Designing a nanobody against a Vulgatibacter response regulator

Our target is a two-component response regulator from Vulgatibacter, possibly just one domain of it: MHRHRVLLLEDEPELAELLIELLADLSYEVERAATMSEALSSLSKSTPCAIVADLTLPDVARADVVTRLRTRSKGASIVLMSAISSQDLEALGKREGVDGVIAKPFDLEHFERSIVLACRHEAREEAESEAEQQNV

Our starting nanobody, numbered sequentially along its chain, is: EVQLVESGGGLVQPGGSLRLSCVGSGRTFSIVMMGWYRQAPGQEPEFLARITRRGRINYADSVKGRFTISRDLAKSTVYLQMDYLKPEDTAVYYCNALLDTYLTPAWGQGTQVTVSS

Computed backbone of the complex, before any changes:
């Protein structure tokens, strides 16, 4: 059975461990990064279907998180997590053009749906790009 | 809301076995994960085992190979089979559930396990 890979960028270890278990239960392969530096190192080695990133990280300003990820994301979907207000998070996500946002605290259903949509969107765009290349 | 009730604790000799049960009631459809923890006097709570809604199982290294978690979905019950018990396994054993709303934990009242000395 094919498993999609998710990069989870979360510096709080107990929440990260819990989210890894929940995503594995949905048959995702999860790699955790606790810092932006670790995330960029992972992205240099392979491309996940989605990056789930907390905005609060020890080595990057909140305003720079999406920009830094995009230097190496290679089209992977980006989903942001944050405890800032839902309105502010939605506005940030639209401004940066990310593939989803998850306000903390969150229901598991919302978390799961956001990841499924992010990975489905990335897979669809990859297939369309490959089809266009073959039709040239 | 979910209520959890543990049972099956008691006194057992070293090398013996016990099976703990944890029966869930209430909104059990909201449970995404169930598990077992223990706490000895003066120590931090210790994770032992958990099982997810889809059946994925994890064990702490300290009990792997000796403890087995299982469940009966029809009864909303999770079990902990404990084999080759040692005096250091003496503790209060707690059942725990993680709920889908905000990943909120629910806890049982605990059951005492004493491995004789």
């Amino acid at each position: 059975m094919h498993r999609h890979r998710v990069l989870l960028l979360e510096d709080e270890p107990e929440l990260a461990e819990l989210l890894i278990e929940l995503l594995a239960d949905l048959s995702y392969e999860v790699e955790r990064a606790a810092t932006m530096s670790e995330a960029l190192s992972s992205l240099s080695k392979s491309t996940p279907c989605a990056i789930v990133a907390d905005l609060t990280l020890p080595d990057v300003a909140r305003a720079d998180v999406v920009t830094r990820l995009r230097t190496r994301s290679k089209g992977a979907s980006i989903v942001l997590m944050s405890a800032i207000s839902s309105q502010d998070l939605e506005a940030l996500g639209k401004r940066e053009g990310v593939d989803g946002v998850i306000a903390k605290p969150f229901d598991l259903e919302h978390f799961e749906r956001s990841i499924v949509l992010a990975c489905r969107h990335e897979a669809r765009e990859e297939a369309e790009s490959e089809a266009e290349q073959q039709n040239v | 809301e979910v209520q959890l009730v543990e049972s099956g604790g008691g006194l057992v000799q070293p090398g013996g076995s016990l099976r703990l049960s944890c029966v869930g009631s209430g909104r059990t459809f909201s449970i995404v994960m169930m598990g077992w923890y223990r706490q000895a006097p003066g120590q931090e709570p210790e994770f032992l085992a958990r099982i997810t809604r889809r059946g994925r199982i994890n064990y702490a290294d300290s009990v792997k190979g000796r403890f087995t978690i299982s469940r009966d979905l029809a009864k909303s019950t999770v079990y902990l089979q404990m084999d080759y018990l040692k005096p250091e396994d003496t503790a209060v054993y707690y059942c725990n559930a993680l709920l889908d709303t905000y990943l909120t934990p629910a806890w049982g009242q605990g059951t005492q396990v004493t491995v004789s000395s």

Every structure and binding outcome here is a computational prediction, and none has been measured.

We begin with Arg54Asn and Arg56Tyr in the nanobody's CDR2, and the pair scores below the starting design. Neither version settles into a reliable pose, so we have no contacts to explain the difference. The start remains the current lead.

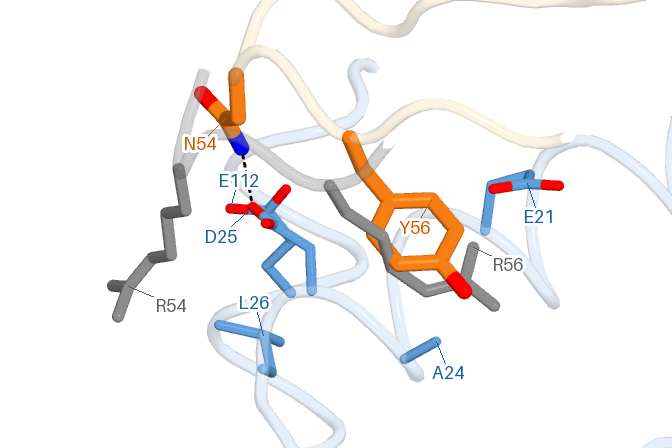
Arg54Asn and Arg56Tyr near the target's Glu21, Ala24 and Asp25, with old side chains gray, new ones orange and target residues blue. Each close-up shows one of several predicted models, with close polar atoms joined by dashes; only those that persist from model to model count as bonds in the text.

Leu98Val and Asp100Ser, in CDR3, score above the start and are kept. Now a pose emerges: Val98 rests against the target's Leu18, and Ser100 makes a backbone-to-backbone hydrogen bond with its Leu108. Shedding a negative charge may help against this acidic target, but we cannot divide the credit between the mutations.

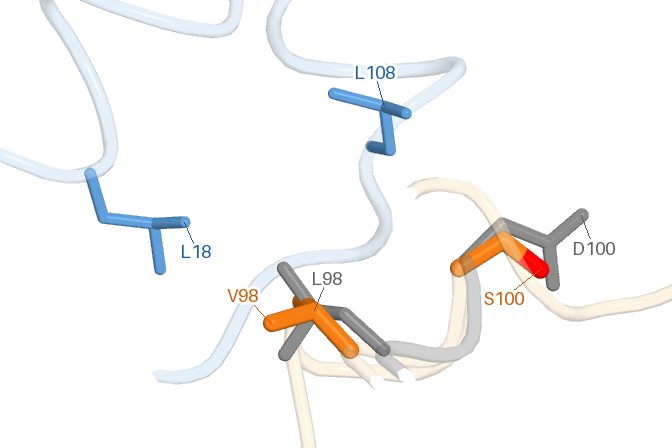
Leu98Val and Asp100Ser with the target's Leu18 and Leu108.

Next comes Asn58Lys in CDR2, which scores above the current lead and replaces it. The asparagine only grazed the target's Glu21, whereas the longer, positively charged lysine forms a salt bridge with its Glu17. That gain apparently outweighs the loss of a bridge between the binder's Arg56 and Glu21.

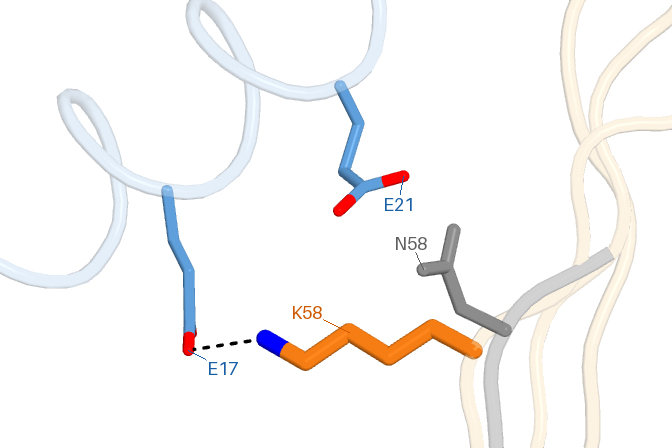
Asn58Lys with the target's Glu17 and Glu21.

With Arg56Glu and Ser100Gly, the design scores far below the current lead. Arg56 lay against the target's Ala24 and Asp25, Ser100 bonded to its Leu108, and now there is no dependable pose. Glutamate could be repelled by Asp25, and glycine could loosen CDR3. We keep neither.

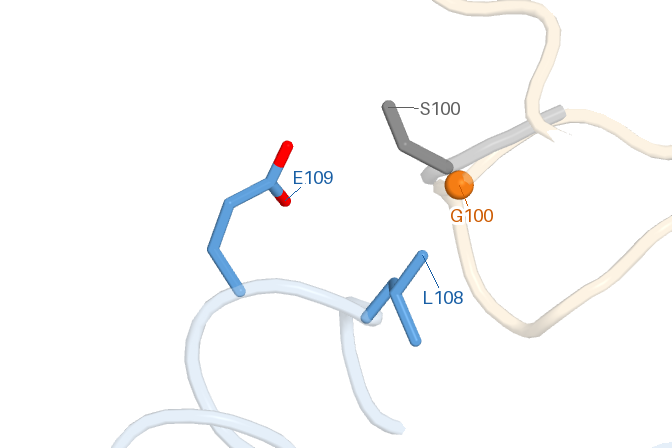
Ser100Gly laid onto the earlier pose, by the target's Leu108 and Glu109.

Arg54Gly, in CDR2, scores far above the current lead and is carried forward. Glycine gives up the arginine's packing against the target's Asp25 but keeps the backbone hydrogen bond to it. The binder's Met33 and Thr52 gain contact with the target's Glu21, while Thr52 stops packing against Asp25 and the binder's Leu103 leaves the target's Leu22. Perhaps having no side chain lets the loop seat itself better.

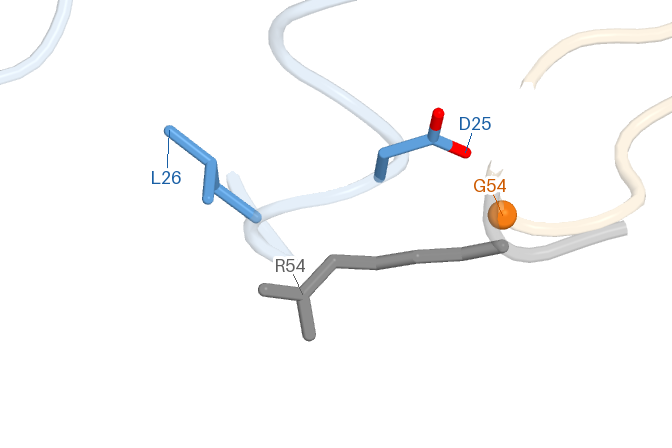
Arg54Gly with the target's Asp25 and Leu26.

The following step combines Val32Ile in CDR1 with Arg56His, and it scores below the current lead, so we drop it. Isoleucine touches the target's Leu22 and Leu108, just as valine did. Histidine stays against the target's Ala24 but loses the hydrogen bond to its backbone, and trades the salt bridge with Asp25 for a hydrogen bond. Those losses may matter, though the isoleucine could also contribute.

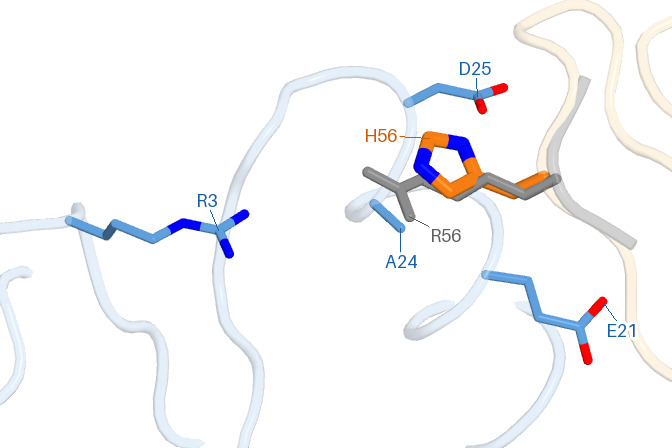
Arg56His with the target's Arg3, Glu21, Ala24 and Asp25.

Phe29Asp in CDR1 and Arg56Asn together score above the current lead, and both stay. Position 29 has no lasting target contact before or after. Asn56 keeps only the packing against the target's Ala24, while the binder's Lys58 gains packing against Glu21. The contacts do not readily explain the improvement, but they show that a salt bridge from position 56 is dispensable.

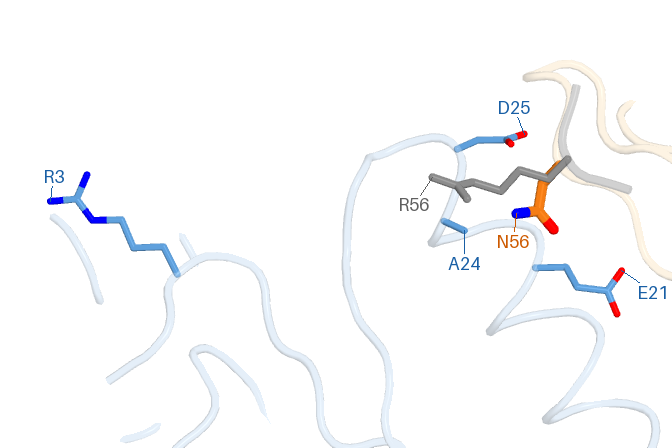
Arg56Asn with the target's Arg3, Glu21, Ala24 and Asp25.

Now take Val32Thr with Gly54Asn. This variant scores far below the current lead and is set aside. The more polar threonine keeps the target's Leu108 but loses Leu22. Asn54 adds packing and hydrogen bonds at the target's Asp25, yet the binder's Thr52 comes away from Glu21. Either mutation may be responsible, and extra hydrogen bonds clearly do not guarantee a better prediction.

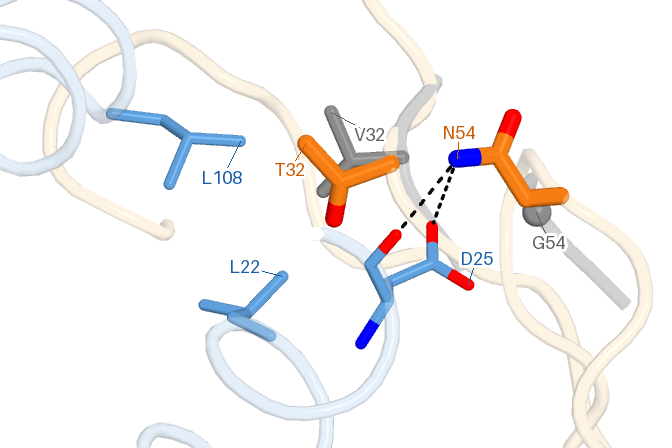
Val32Thr and Gly54Asn with the target's Leu22, Asp25 and Leu108.

Gly54Asp on its own scores far below the current lead. Where the glycine backbone bonded to the target's Asp25, the model no longer finds a convincing pose. We are probably both crowding the loop and bringing two negative charges together, so glycine stays.

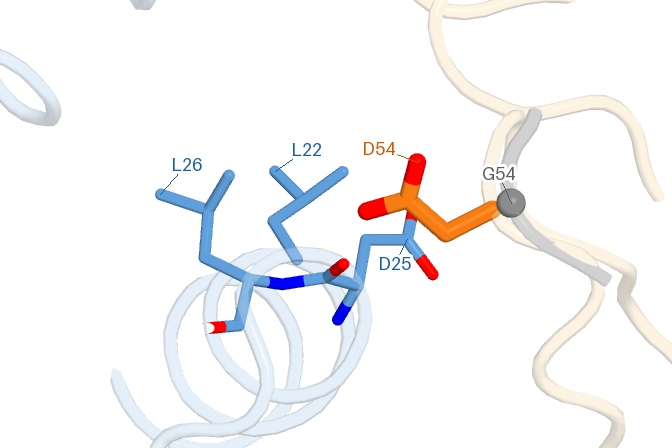
Gly54Asp laid onto the earlier pose, by the target's Leu22, Asp25 and Leu26.

Pairing Arg50Phe in CDR2 with Tyr102Asp in CDR3 gives a design that scores far below the current lead, and we discard it. Arg50 packed and formed a salt bridge with the target's Glu21. Tyr102 lay along its Pro105, Phe106 and Asp107, bonding backbone to backbone with Phe106. The pose is lost, plausibly because we remove a charge pair and a broad aromatic surface at once.

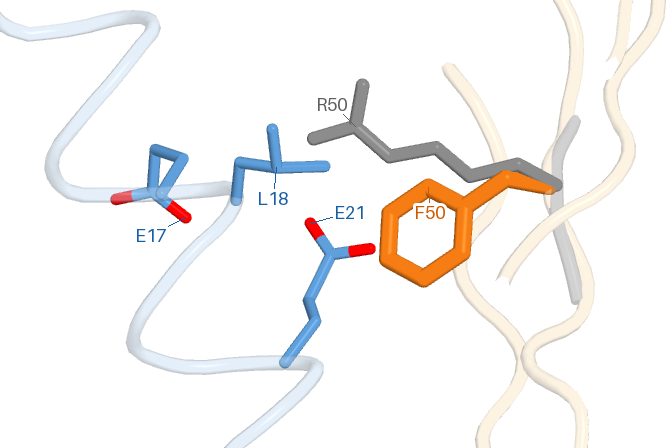
Arg50Phe laid onto the earlier pose, by the target's Glu17, Leu18 and Glu21.

Ser100Glu scores about level with the current lead, so serine remains. The backbone bond to the target's Leu108 survives, and glutamate adds packing against Leu108 and Glu109, plus a hydrogen bond to the Glu109 backbone. It also sits near Glu109's negative charge, which may cancel those gains.

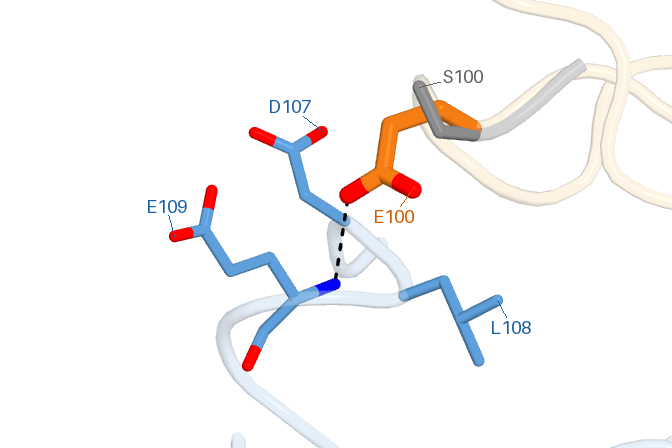
Ser100Glu with the target's Asp107, Leu108 and Glu109.

Arg50Leu with Tyr102Phe scores far below the current lead and is not kept. Again no reliable pose remains. Phenylalanine preserves the ring that lay along the target's 105–107 loop, whereas leucine cannot form the salt bridge with its Glu21. That casts suspicion on position 50, without clearing the missing tyrosine hydroxyl.

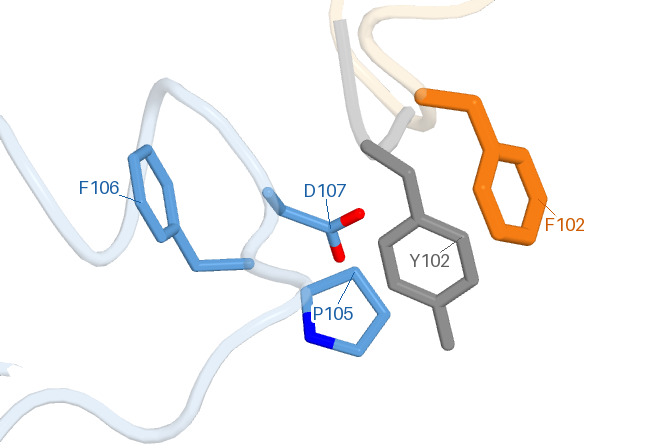
Tyr102Phe laid onto the earlier pose, by the target's Pro105, Phe106 and Asp107.

The single mutation Asn56Ala scores below the current lead. Asparagine packed against the target's Ala24, but alanine only brushes Glu21, Ala24 and Asp25. A methyl group seems too short to hold that contact, so we keep asparagine.

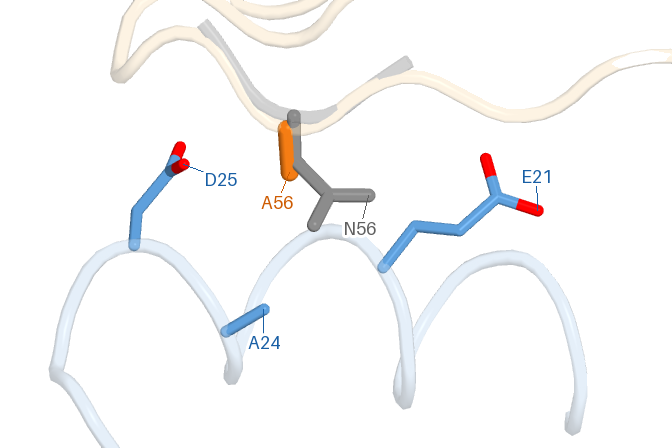
Asn56Ala with the target's Glu21, Ala24 and Asp25.

When we try Thr52Tyr in CDR2, it scores far below the current lead. Threonine sat against the target's Glu21 and Asp25, hydrogen-bonding to Asp25. Tyrosine instead bonds to Glu17 and packs against Glu17, Leu18 and Glu21. The binder's Arg50 switches its salt bridge from Glu21 to Glu17, its Arg53 gains bridges to Asp25 and Glu112, and its Met33 loses Leu18 and Leu22. The bulky ring seems to shift the interface at the cost of hydrophobic packing, and threonine stays.

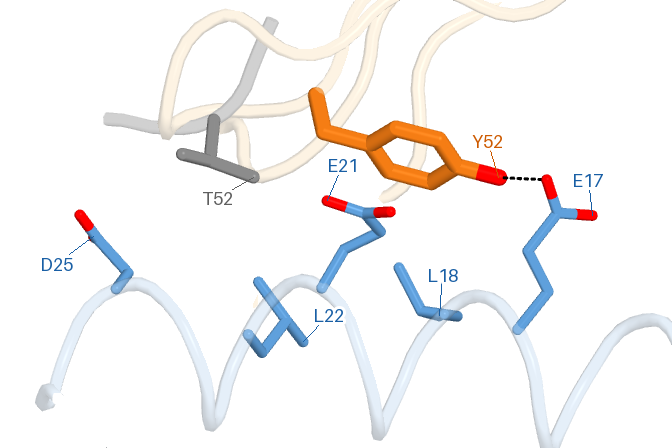
Thr52Tyr with the target's Glu17, Leu18, Glu21, Leu22 and Asp25.

Another step brings in Asn56Asp and Val98Tyr, which score far below the current lead and are dropped. The old residues touched the target's Ala24 and Leu18 respectively, and the variant has no trustworthy pose. Aspartate may be repelled by the acidic helix, tyrosine may be too large beside Leu18, or both.

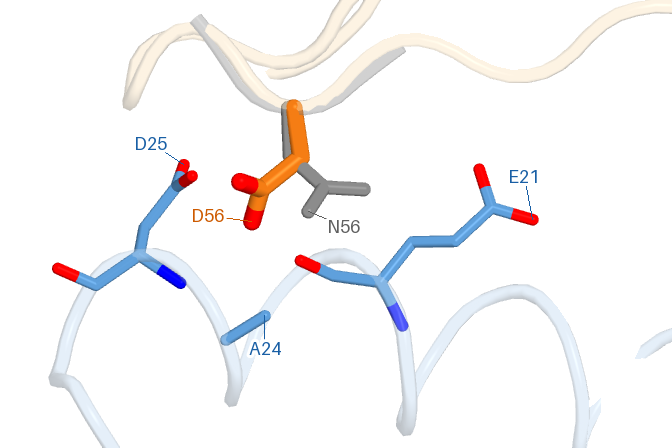
Asn56Asp laid onto the earlier pose, by the target's Glu21, Ala24 and Asp25.

Arg50Val and Arg53Gln, both in CDR2, score far below the current lead, which stays in place. Once more the pose dissolves. Arg53 scarcely touched the target's Asp25, so losing Arg50's bridge to Glu21 is the likelier cause, although two positive charges go together here.

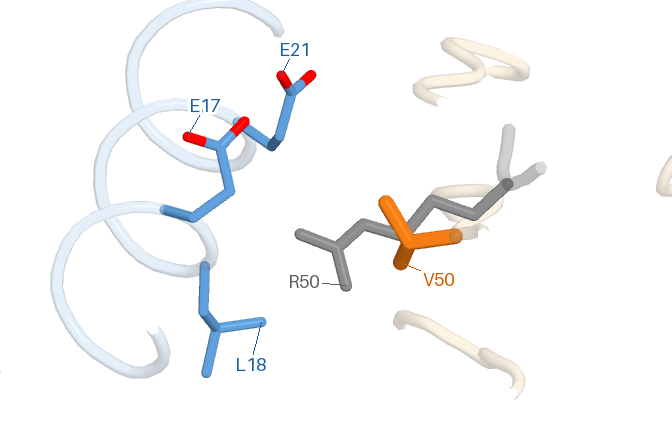
Arg50Val with the target's Glu17, Leu18 and Glu21.

Gly54Arg restores the original residue and scores far below the current lead, so we keep glycine. Arginine packs against the target's Asp25 and bonds to its backbone, and the binder's Leu103 regains Leu22, but the bond from position 54's own backbone is gone. Even a complementary charge seems not to pay for a side chain here.

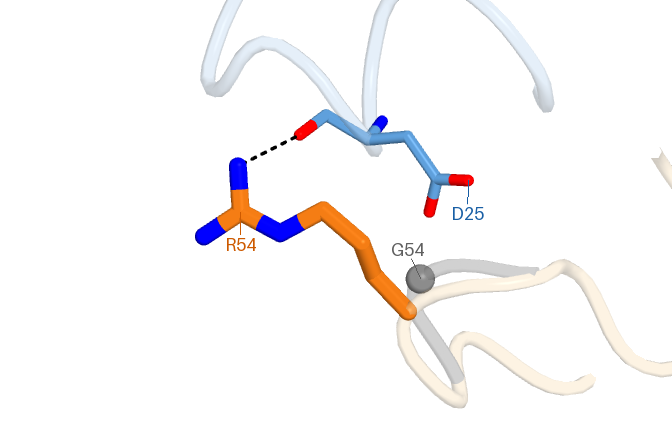
Gly54Arg with the target's Asp25.

Our best design therefore carries Phe29Asp, Arg54Gly, Arg56Asn, Asn58Lys, Leu98Val and Asp100Ser. It scores far above the start and has a confidently predicted interface.

Its sequence is: EVQLVESGGGLVQPGGSLRLSCVGSGRTDSIVMMGWYRQAPGQEPEFLARITRGGNIKYADSVKGRFTISRDLAKSTVYLQMDYLKPEDTAVYYCNAVLSTYLTPAWGQGTQVTVSS

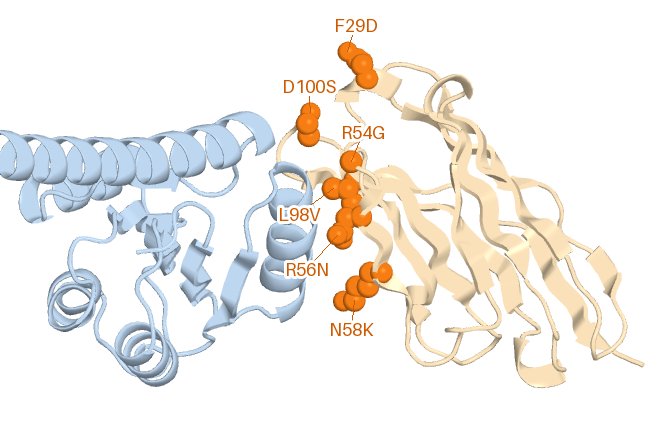
The final complex, with the target pale blue, the binder pale orange and side chains that differ from the start as orange spheres.

So what does this target want? Along its acidic helix, the predictions favor positive charges at binder positions 50 and 58: arginine pairs with Glu21, and lysine with Glu17 and Glu21. Every replacement of Arg50 loses the pose, though each comes with a second mutation. Near the target's Ala24 and Asp25, they favor a small hydrogen-bonding threonine at 52, glycine at 54 and asparagine at 56.

On the target's hydrophobic patch of Leu18, Leu22, Phe106 and Leu108, the favored design places nonpolar side chains: Val32, Met33, Val98 and Leu103. Its Tyr102 lies along the target's 105–107 loop, and positions 100 and 102 hold that region through backbone hydrogen bonds, with serine and glutamate doing about equally well at 100.

The predictions argue against bulk at 52, any of the side chains tried at 54, alanine at 56 and, less certainly, an acid at 56 or a large ring at 98. Above all, they favor a close fit over simply adding contacts.